The target is NADH-quinone oxidoreductase subunit C from Chloroflexota, or possibly one domain of it: MSTILYPENLLEILPDDLKNSINDTNSDSISISPSEVLKFAKFFRNDPRLQMETIISLTGVDYIEFFEIVYHLRSMKRNTSMIFCTQIFDRSDPNLPSVSSIWRGADLQEREVFDLMGIRFTNHPNMSRILLWEGFNGHPLRKDFEYIDLTDKNNAS

The starting binder is a nanobody: QVQLVESGGGSVQAGGSLRLSCAASGSITFNYSAGWFRQAPGKEREGVAALTKRYDVTYYANSVKGRFTVSLDNAKNTVYLQMNSLKPEDTALYYCAALDLTEDDSGGGLGFHYWGQGTQVTVSA

Predicted starting complex, target first:
């Protein structure tokens, strides 16, 4: 069982420049702008007091007003875990930098988020669908997703 | 050493039902995502149904929606495809596939890492 590092613990470790760039904090996680994700990810992995060498999960959520990516990290060496999040407000071309260069475990999870939500992870080595087949239209976990009827006369909108 | 094993295929008349099973052996588990695909002679392999455990949702090809249901039994490490109201057009070799999100990128089209050898479904008029 790992010890959970909460935002108050992280704030004691983070250098001032990173601390000053946090958008929001709740009881479980800190929220970071998408443009800052790689900088924070490198710090979380490399800082001796954190050593988050493993990503447990990377998930997407559609809150309609924005998309959220939730990152769960683990340090096997320190037996600790933590959560951070980022929010993406552009629904027409939602994107953020991939963290697959930091954690290999993010590779396929980012592809799944792309496949189901349509969020692009920039600089990912293979940003393509992983679950849904060619010919499946759209990203079905989006709140505004619509199935297309097989008949052509219903395909008007 | 590790395999997906489909069963439950066979011959049935149009309007009938079959239930396909896909059991994982060895170290393969359905911890993340599974899919069913099919290939009729002379045609390309096509997706039929998929499920993702991380988001607890299922997806279907339009041609089978409302007639087929995919499900997962975690305790038995087995994925099912319930096929109702079968049509001759459903005749194909049916494959199950598994995706383990902890693996490296598989490359190429679909990202499924593991595939069964298939089970034949034949629907006569």
């Amino acid at each position: 069982m790992s010890t959970i590092l909460y935002p108050e613990n992280l704030l004691e470790i983070l250098p001032d420049d990173l601390k000053n760039s946090i958008n929001d904090t709740n009881s479980d996680s800190i929220s970071i702008s998408p443009s800052e994700v790689l900088k924070f990810a490198k710090f979380f992995r490399n800082d001796p007091r954190l050593q988050m060498e493993t990503i447990i999960s990377l998930t997407g959520v559609d809150y309609i007003e924005f998309f959220e990516i939730v990152y769960h990290l683990r340090s096997m060496k320190r037996n600790t875990s933590m959560i951070f999040c980022t929010q993406i407000f552009d629904r027409s071309d939602p994107n953020l930098p991939s963290v697959s260069s930091i954690w290999r475990g993010a590779d396929l999870q980012e592809r799944e988020v792309f496949d189901l939500m349509g969020i692009r992870f920039t600089n990912h080595p293979n940003m393509s669908r992983i679950l849904l087949w060619e010919g499946f239209n759209g990203h079905p976990l989006r709140k505004d997703f619509e199935y297309i009827d097989l008949t052509d006369k219903n395909n008007a909108s | 050493q590790v395999q997906l094993v489909e069963s439950g295929g066979g011959s049935v008349q149009a309007g009938g039902s079959l239930r396909l099973s896909c059991a994982a052996s060895g170290s393969i588990t359905f911890n993340y995502s599974a899919g069913w695909f099919r290939q009729a002679p002379g045609k390309e392999r096509e997706g039929v149904a998929a499920l993702t455990k991380r988001y607890d949702v299922t997806y279907y090809a339009n041609s089978v929606k409302g007639r087929f249901t995919v499900s997962l039994d975690n305790a038995k490490n087995t994925v099912y495809l319930q096929m109702n109201s079968l049509k001759p057009e459903d005749t194909a070799l049916y494959y199950c596939a598994a995706l383990d999100l902890t693996e490296d990128d598989s490359g190429g089209g679909l990202g499924f890492h593991y595939w069964g050898q298939g089970t034949q479904v034949t629907v006569s008029a």

The site on the target combines a helical stretch carrying Arg104, Leu108, Gln109, Glu112 and Leu116, a strand from Ser57 to Gly60, and loops bearing Ile130, Leu131, Leu132, Trp133, Phe136, Pro140 and Leu141. Residues are numbered sequentially along each chain, without an antibody numbering scheme.

Every structure and binding outcome here is computed, and none is measured. Each mutant carries substitutions in the binder and is compared with the baseline, the best design up to that point.

Is changing tyrosine 55 to asparagine and leucine 99 to aspartate a predicted improvement or a regression? A large regression, so the starting design remains the baseline. Tyr55 in CDR2 lies against the target's Glu112, Leu116 and Leu141 and hydrogen-bonds to its Gly60 backbone, while Leu99 in CDR3 meets the target's Ile130. The mutant cannot be placed reliably on the target. Polar groups probably suit these greasy surfaces poorly, though neither substitution can be blamed alone.

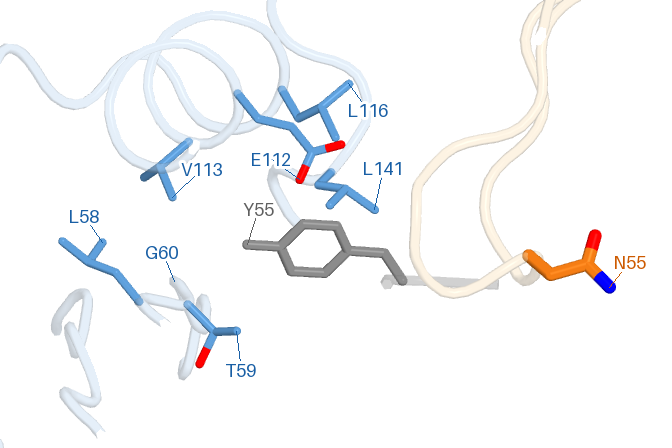
Tyrosine 55 to asparagine, overlaid on the earlier pose near the target's Gly60, Glu112 and Leu141, with the old side chain gray, the new one orange and target residues blue. Throughout, dashed lines are the polar contacts of just the one model drawn; the description keeps to bonds found in a majority of the models.

Does changing threonine 52 to serine cost predicted affinity? No, it gains affinity and becomes the baseline. This CDR2 residue keeps its hydrogen bond to the target's Glu112 but leaves Leu131. The binder's Val57 and Tyr59 also lose touch with the target's Leu141 and Leu131, respectively. Lost contacts do not explain a gain, though a smaller hydroxyl side chain may fit more easily.

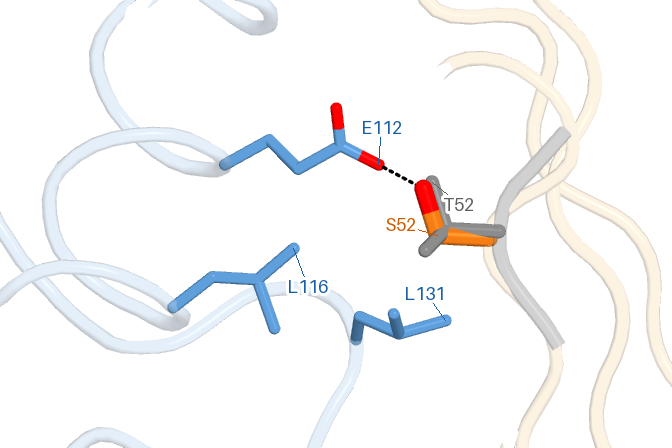
Threonine 52 to serine, with the target's Glu112, Leu116 and Leu131.

Would changing leucine 99 to asparagine and aspartate 100 to glutamate give better or worse modelled binding? Worse, and the baseline stands. Asn99 still meets the target's Ile130, and position 100 only grazes its Leu108 either way. The binder's Tyr32 gains contact with the target's Leu108 and Glu112, but its Leu101 loses both and its Ser33 no longer bonds to Glu112. That exchange may account for the decline.

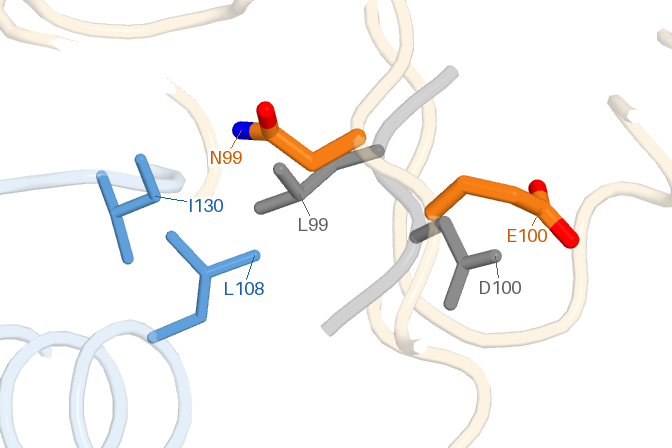
Leucine 99 to asparagine and aspartate 100 to glutamate, with the target's Leu108 and Ile130.

In which direction does changing tyrosine 59 to valine shift predicted affinity? Upward, making this mutant the baseline. At the end of CDR2, valine gives up the target's Leu116 but keeps Leu132, Phe136 and Pro140, and the binder's Val57 regains the target's Leu141. A compact nonpolar group seems to fit this patch better than a long aromatic one.

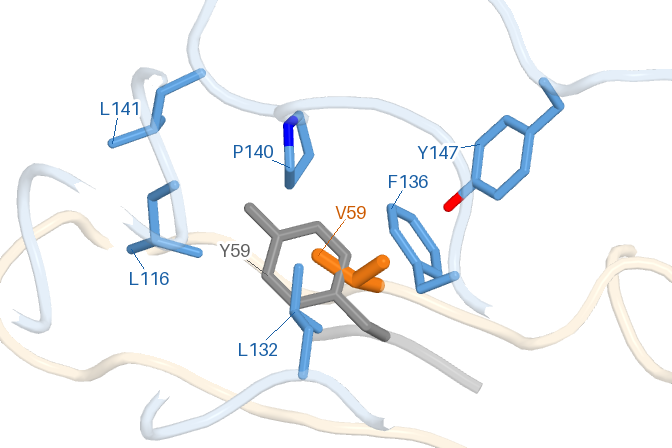
Tyrosine 59 to valine, with the target's Leu116, Leu132, Phe136 and Pro140.

Does changing glycine 111 to leucine improve computed binding? No, binding is on a par, and the baseline is kept. Glycine in CDR3 only brushes the target, whereas leucine rests against its Arg129, Ile130, Leu132 and Trp133. The binder's Phe112 also gains a backbone hydrogen bond with the target's Ile130. Why the added contact brings no benefit is unclear.

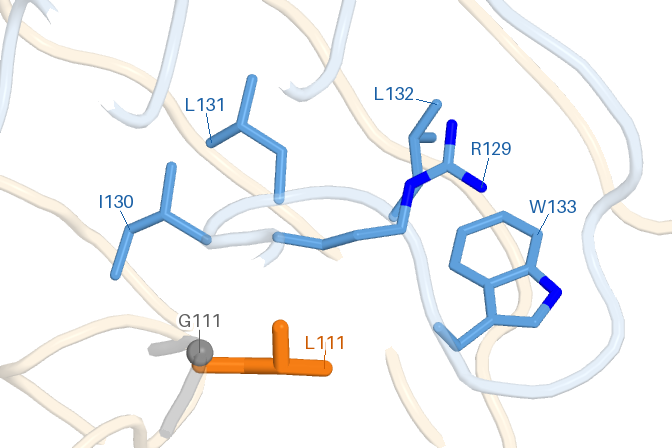
Glycine 111 to leucine, with the target's Arg129 through Trp133.

Is changing glutamate 103 to tyrosine and serine 106 to leucine a predicted step forward or back? Neither, so the baseline stays. Position 103 in CDR3 hardly reaches the target's Leu108 with either side chain. Position 106 trades a hydrogen bond to the target's Asp107 for simple contact, suggesting that this bond contributes little.

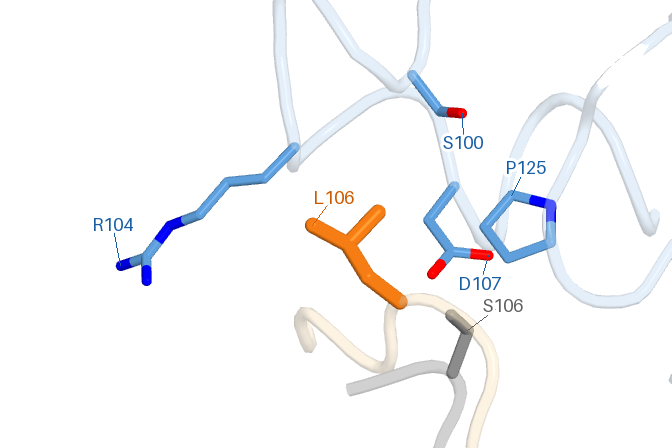
Serine 106 to leucine, with the target's Arg104 and Asp107.

Is affinity expected to fall on changing leucine 101 to asparagine and phenylalanine 112 to leucine? Yes, sharply, and the mutant is dropped. In CDR3, Leu101 covers the target's Leu108 and Glu112, and Phe112 covers its Leu131. Their replacements scarcely reach the target, the binder shifts, and its Asp104 loses a salt bridge to the target's Arg104. The original pair probably holds the loop in place, but their shares cannot be separated.

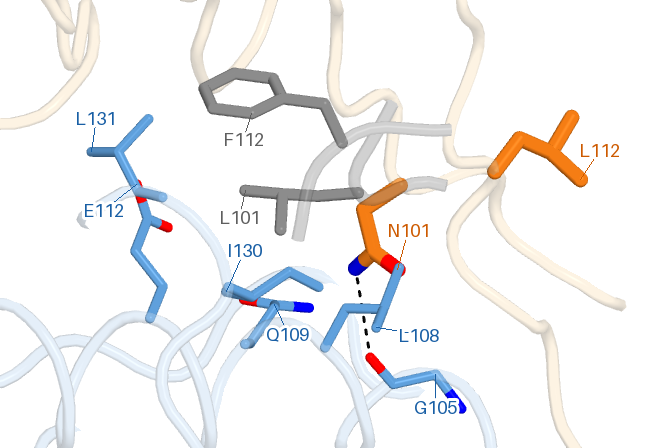
Leucine 101 to asparagine and phenylalanine 112 to leucine, with the target's Leu108, Glu112 and Leu131.

Would changing serine 52 to glycine and aspartate 104 to glycine strengthen or weaken predicted binding? It would weaken it, leaving the baseline in place. The mutant loses both the hydrogen bond from Ser52 to the target's Glu112 and the salt bridge from Asp104 to the target's Arg104. Either loss could matter, as could the flexibility that glycine adds.

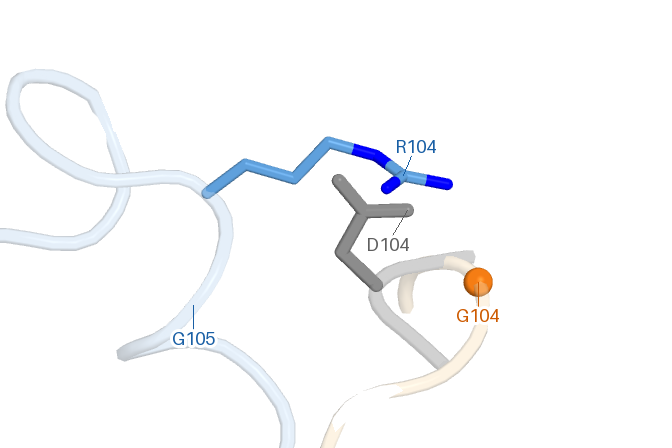
Aspartate 104 to glycine, with the target's Arg104 and Gly105.

Which way does changing tyrosine 55 to valine move computed affinity? Downward, so tyrosine stays. Valine retains only the target's Leu141, losing Thr59, Glu112, Leu116 and the hydrogen bond to the Gly60 backbone. Nonpolar character is apparently not enough here, since tyrosine also supplies reach and a hydroxyl.

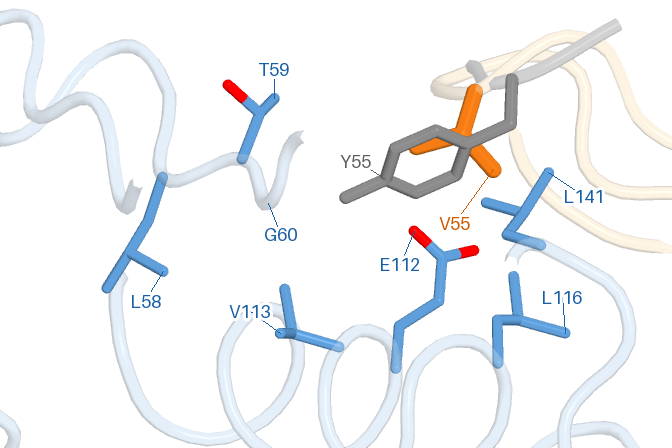
Tyrosine 55 to valine, with the target's Gly60, Glu112, Leu116 and Leu141.

Does changing arginine 54 to histidine and serine 106 to leucine improve modelled binding? No, it is comparable, and the baseline holds. Arg54 in CDR2 forms a salt bridge with the target's Glu112 and hydrogen-bonds to its Gln109 and Leu58 backbone. Histidine instead hydrogen-bonds to the target's Thr59 and Glu112, which may compensate. Leu106 finds no lasting partner.

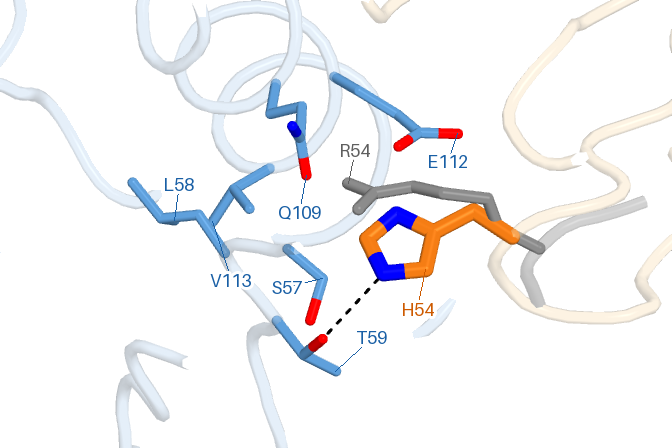
Arginine 54 to histidine, with the target's Leu58, Thr59, Gln109 and Glu112.

Is changing serine 52 to leucine a predicted improvement or a regression? A regression, so serine is retained. Leucine reaches the target's Leu116 and Leu131 but cannot hydrogen-bond to its Glu112. Together with the threonine and glycine results, this suggests that the position needs a small hydroxyl side chain beside that carboxylate.

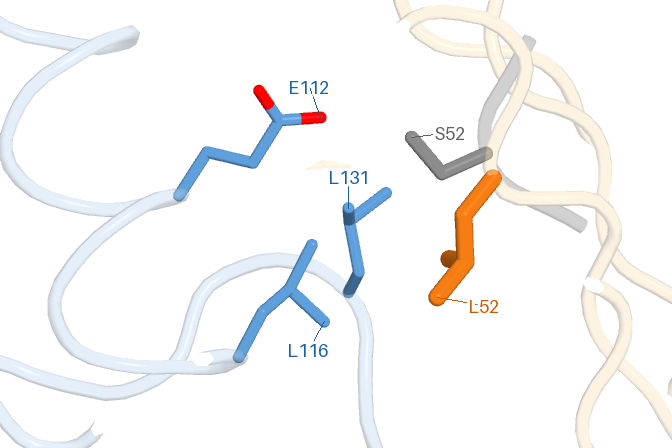
Serine 52 to leucine, with the target's Glu112, Leu116 and Leu131.

Does changing serine 33 to arginine cost predicted affinity? Yes, a great deal, and the baseline is unchanged. Ser33 in CDR1 hydrogen-bonds to the target's Glu112 and touches its Leu131, while the mutant yields no dependable bound arrangement. Arginine could pair with glutamate in principle, but it is probably too large for this spot.

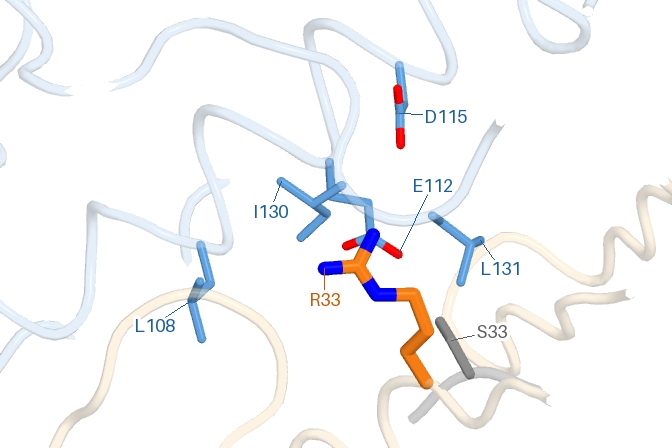
Serine 33 to arginine, with the target's Glu112, Asp115 and Leu131.

Would changing leucine 51 to alanine give better or worse computed binding? About the same, and leucine stays. Either side chain at this CDR2 position has only marginal contact with the target's Leu131, so it probably adds little to the interface.

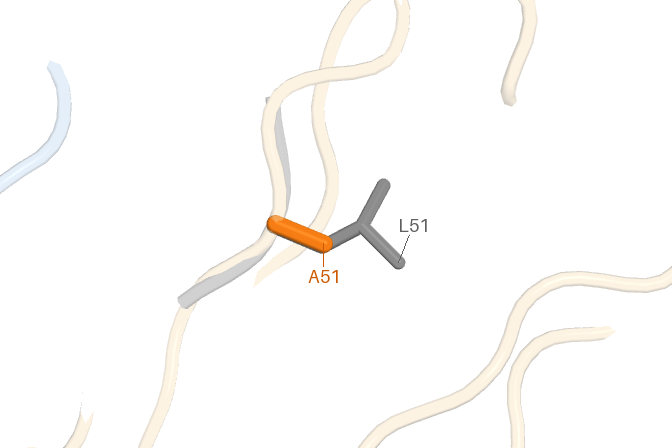
Leucine 51 to alanine, with no target residue near enough to draw.

In which direction does changing alanine 50 to isoleucine and arginine 54 to asparagine shift expected affinity? Neither direction, so the baseline remains. Ile50 in CDR2 settles against the target's Leu131, Leu132 and Trp133, which alanine only skims. Asn54 gives up the salt bridge and the links to the target's Leu58 and Gln109, but hydrogen-bonds to its Glu112. The substitutions may offset each other, or both may be neutral.

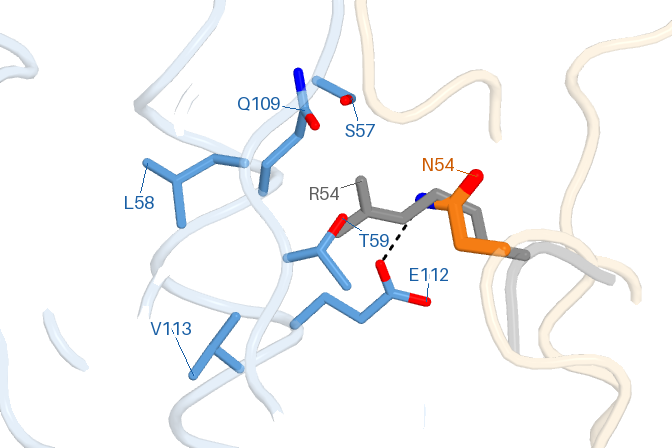
Arginine 54 to asparagine, with the target's Leu58, Gln109 and Glu112.

Does changing aspartate 104 to arginine and phenylalanine 112 to tyrosine improve predicted binding? Yes, and this mutant becomes the baseline. Tyr112 keeps contact with the target's Leu131 and adds a hydrogen bond to its backbone, while the binder's Leu110 gains the target's Trp133. The binder's new Arg104 sits near the target's Arg104, replacing a salt bridge with normally repulsive like charges. Tyrosine is the more plausible source of the gain, but neither substitution is tested alone.

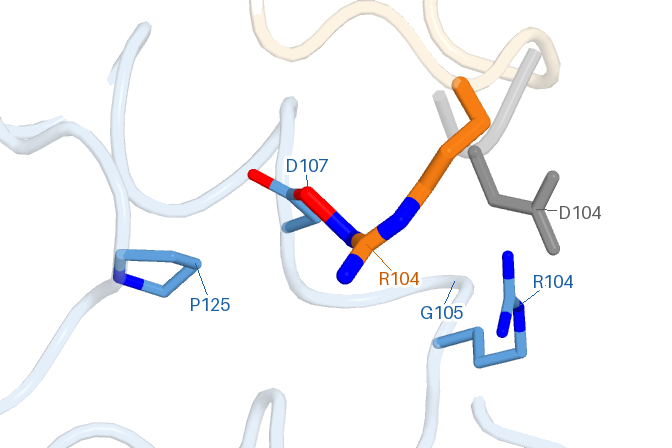
Aspartate 104 to arginine, with the target's Arg104 and Asp107.

Is changing valine 59 to tyrosine a predicted step forward or back? A step back, so valine stays. Tyrosine regains the target's Leu116, but the binder's neighboring Tyr60 loses a backbone hydrogen bond to the target's Tyr147. This agrees with the earlier comparison at position 59 and suggests that the ring disturbs the local fit.

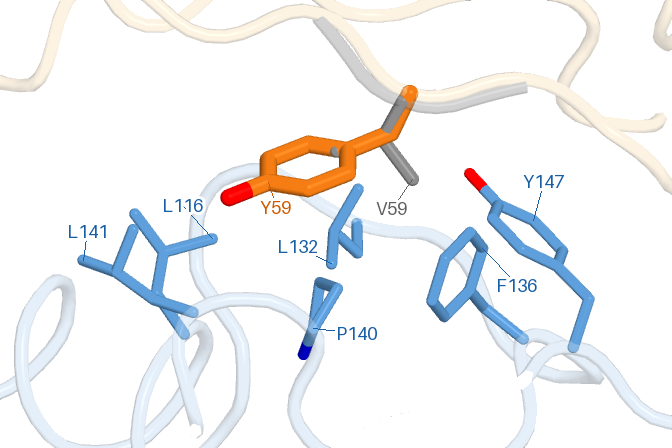
Valine 59 to tyrosine, with the target's Leu116, Phe136, Pro140 and Tyr147.

Is affinity expected to fall on changing aspartate 105 to serine? No, it is preserved, and the baseline stands. Both side chains at this CDR3 position lie at the fringe of the target's Leu108 and Arg111, so the charge appears dispensable.

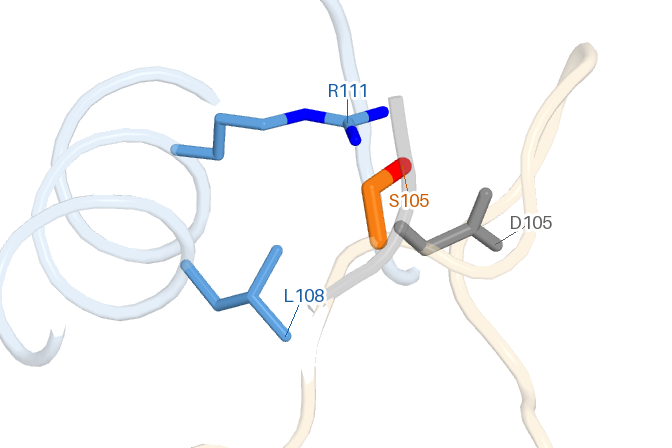
Aspartate 105 to serine, with the target's Leu108 and Arg111.

The best design overall carries threonine 52 to serine, tyrosine 59 to valine, aspartate 104 to arginine and phenylalanine 112 to tyrosine. It is predicted to bind far better than the starting nanobody, with a confidently modelled interface.

Its sequence is: QVQLVESGGGSVQAGGSLRLSCAASGSITFNYSAGWFRQAPGKEREGVAALSKRYDVTVYANSVKGRFTVSLDNAKNTVYLQMNSLKPEDTALYYCAALDLTERDSGGGLGYHYWGQGTQVTVSA

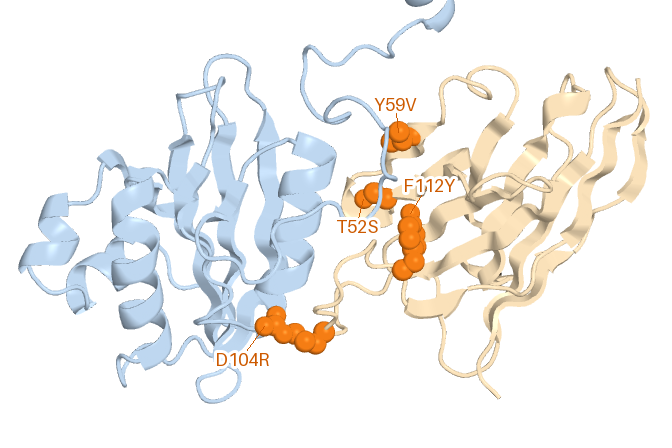
The final complex, with the target pale blue, the binder pale orange and side chains that differ from the start as orange spheres.

For this target, the predictions favor a binder that surrounds Glu112 with hydrogen-bonding partners: small serines at binder positions 33 and 52, and a polar residue at 54, where a salt bridge seems optional. They favor a long tyrosine at 55, reaching the target's Gly60 backbone, Leu116 and Leu141, and a compact valine at 59 against its Leu132, Phe136 and Pro140.

In CDR3, on evidence from paired substitutions, they favor leucines at 99 and 101 against the target's Ile130 and Leu108, and an aromatic residue at 112, preferably tyrosine, against its Leu131. Binder positions 51, 103, 105, 106 and 111 look tolerant. The changes to avoid are bulk at 33, 52 or 59, loss of the hydroxyl at 52, a shorter side chain at 55, and polar replacements for the leucines at 99 and 101.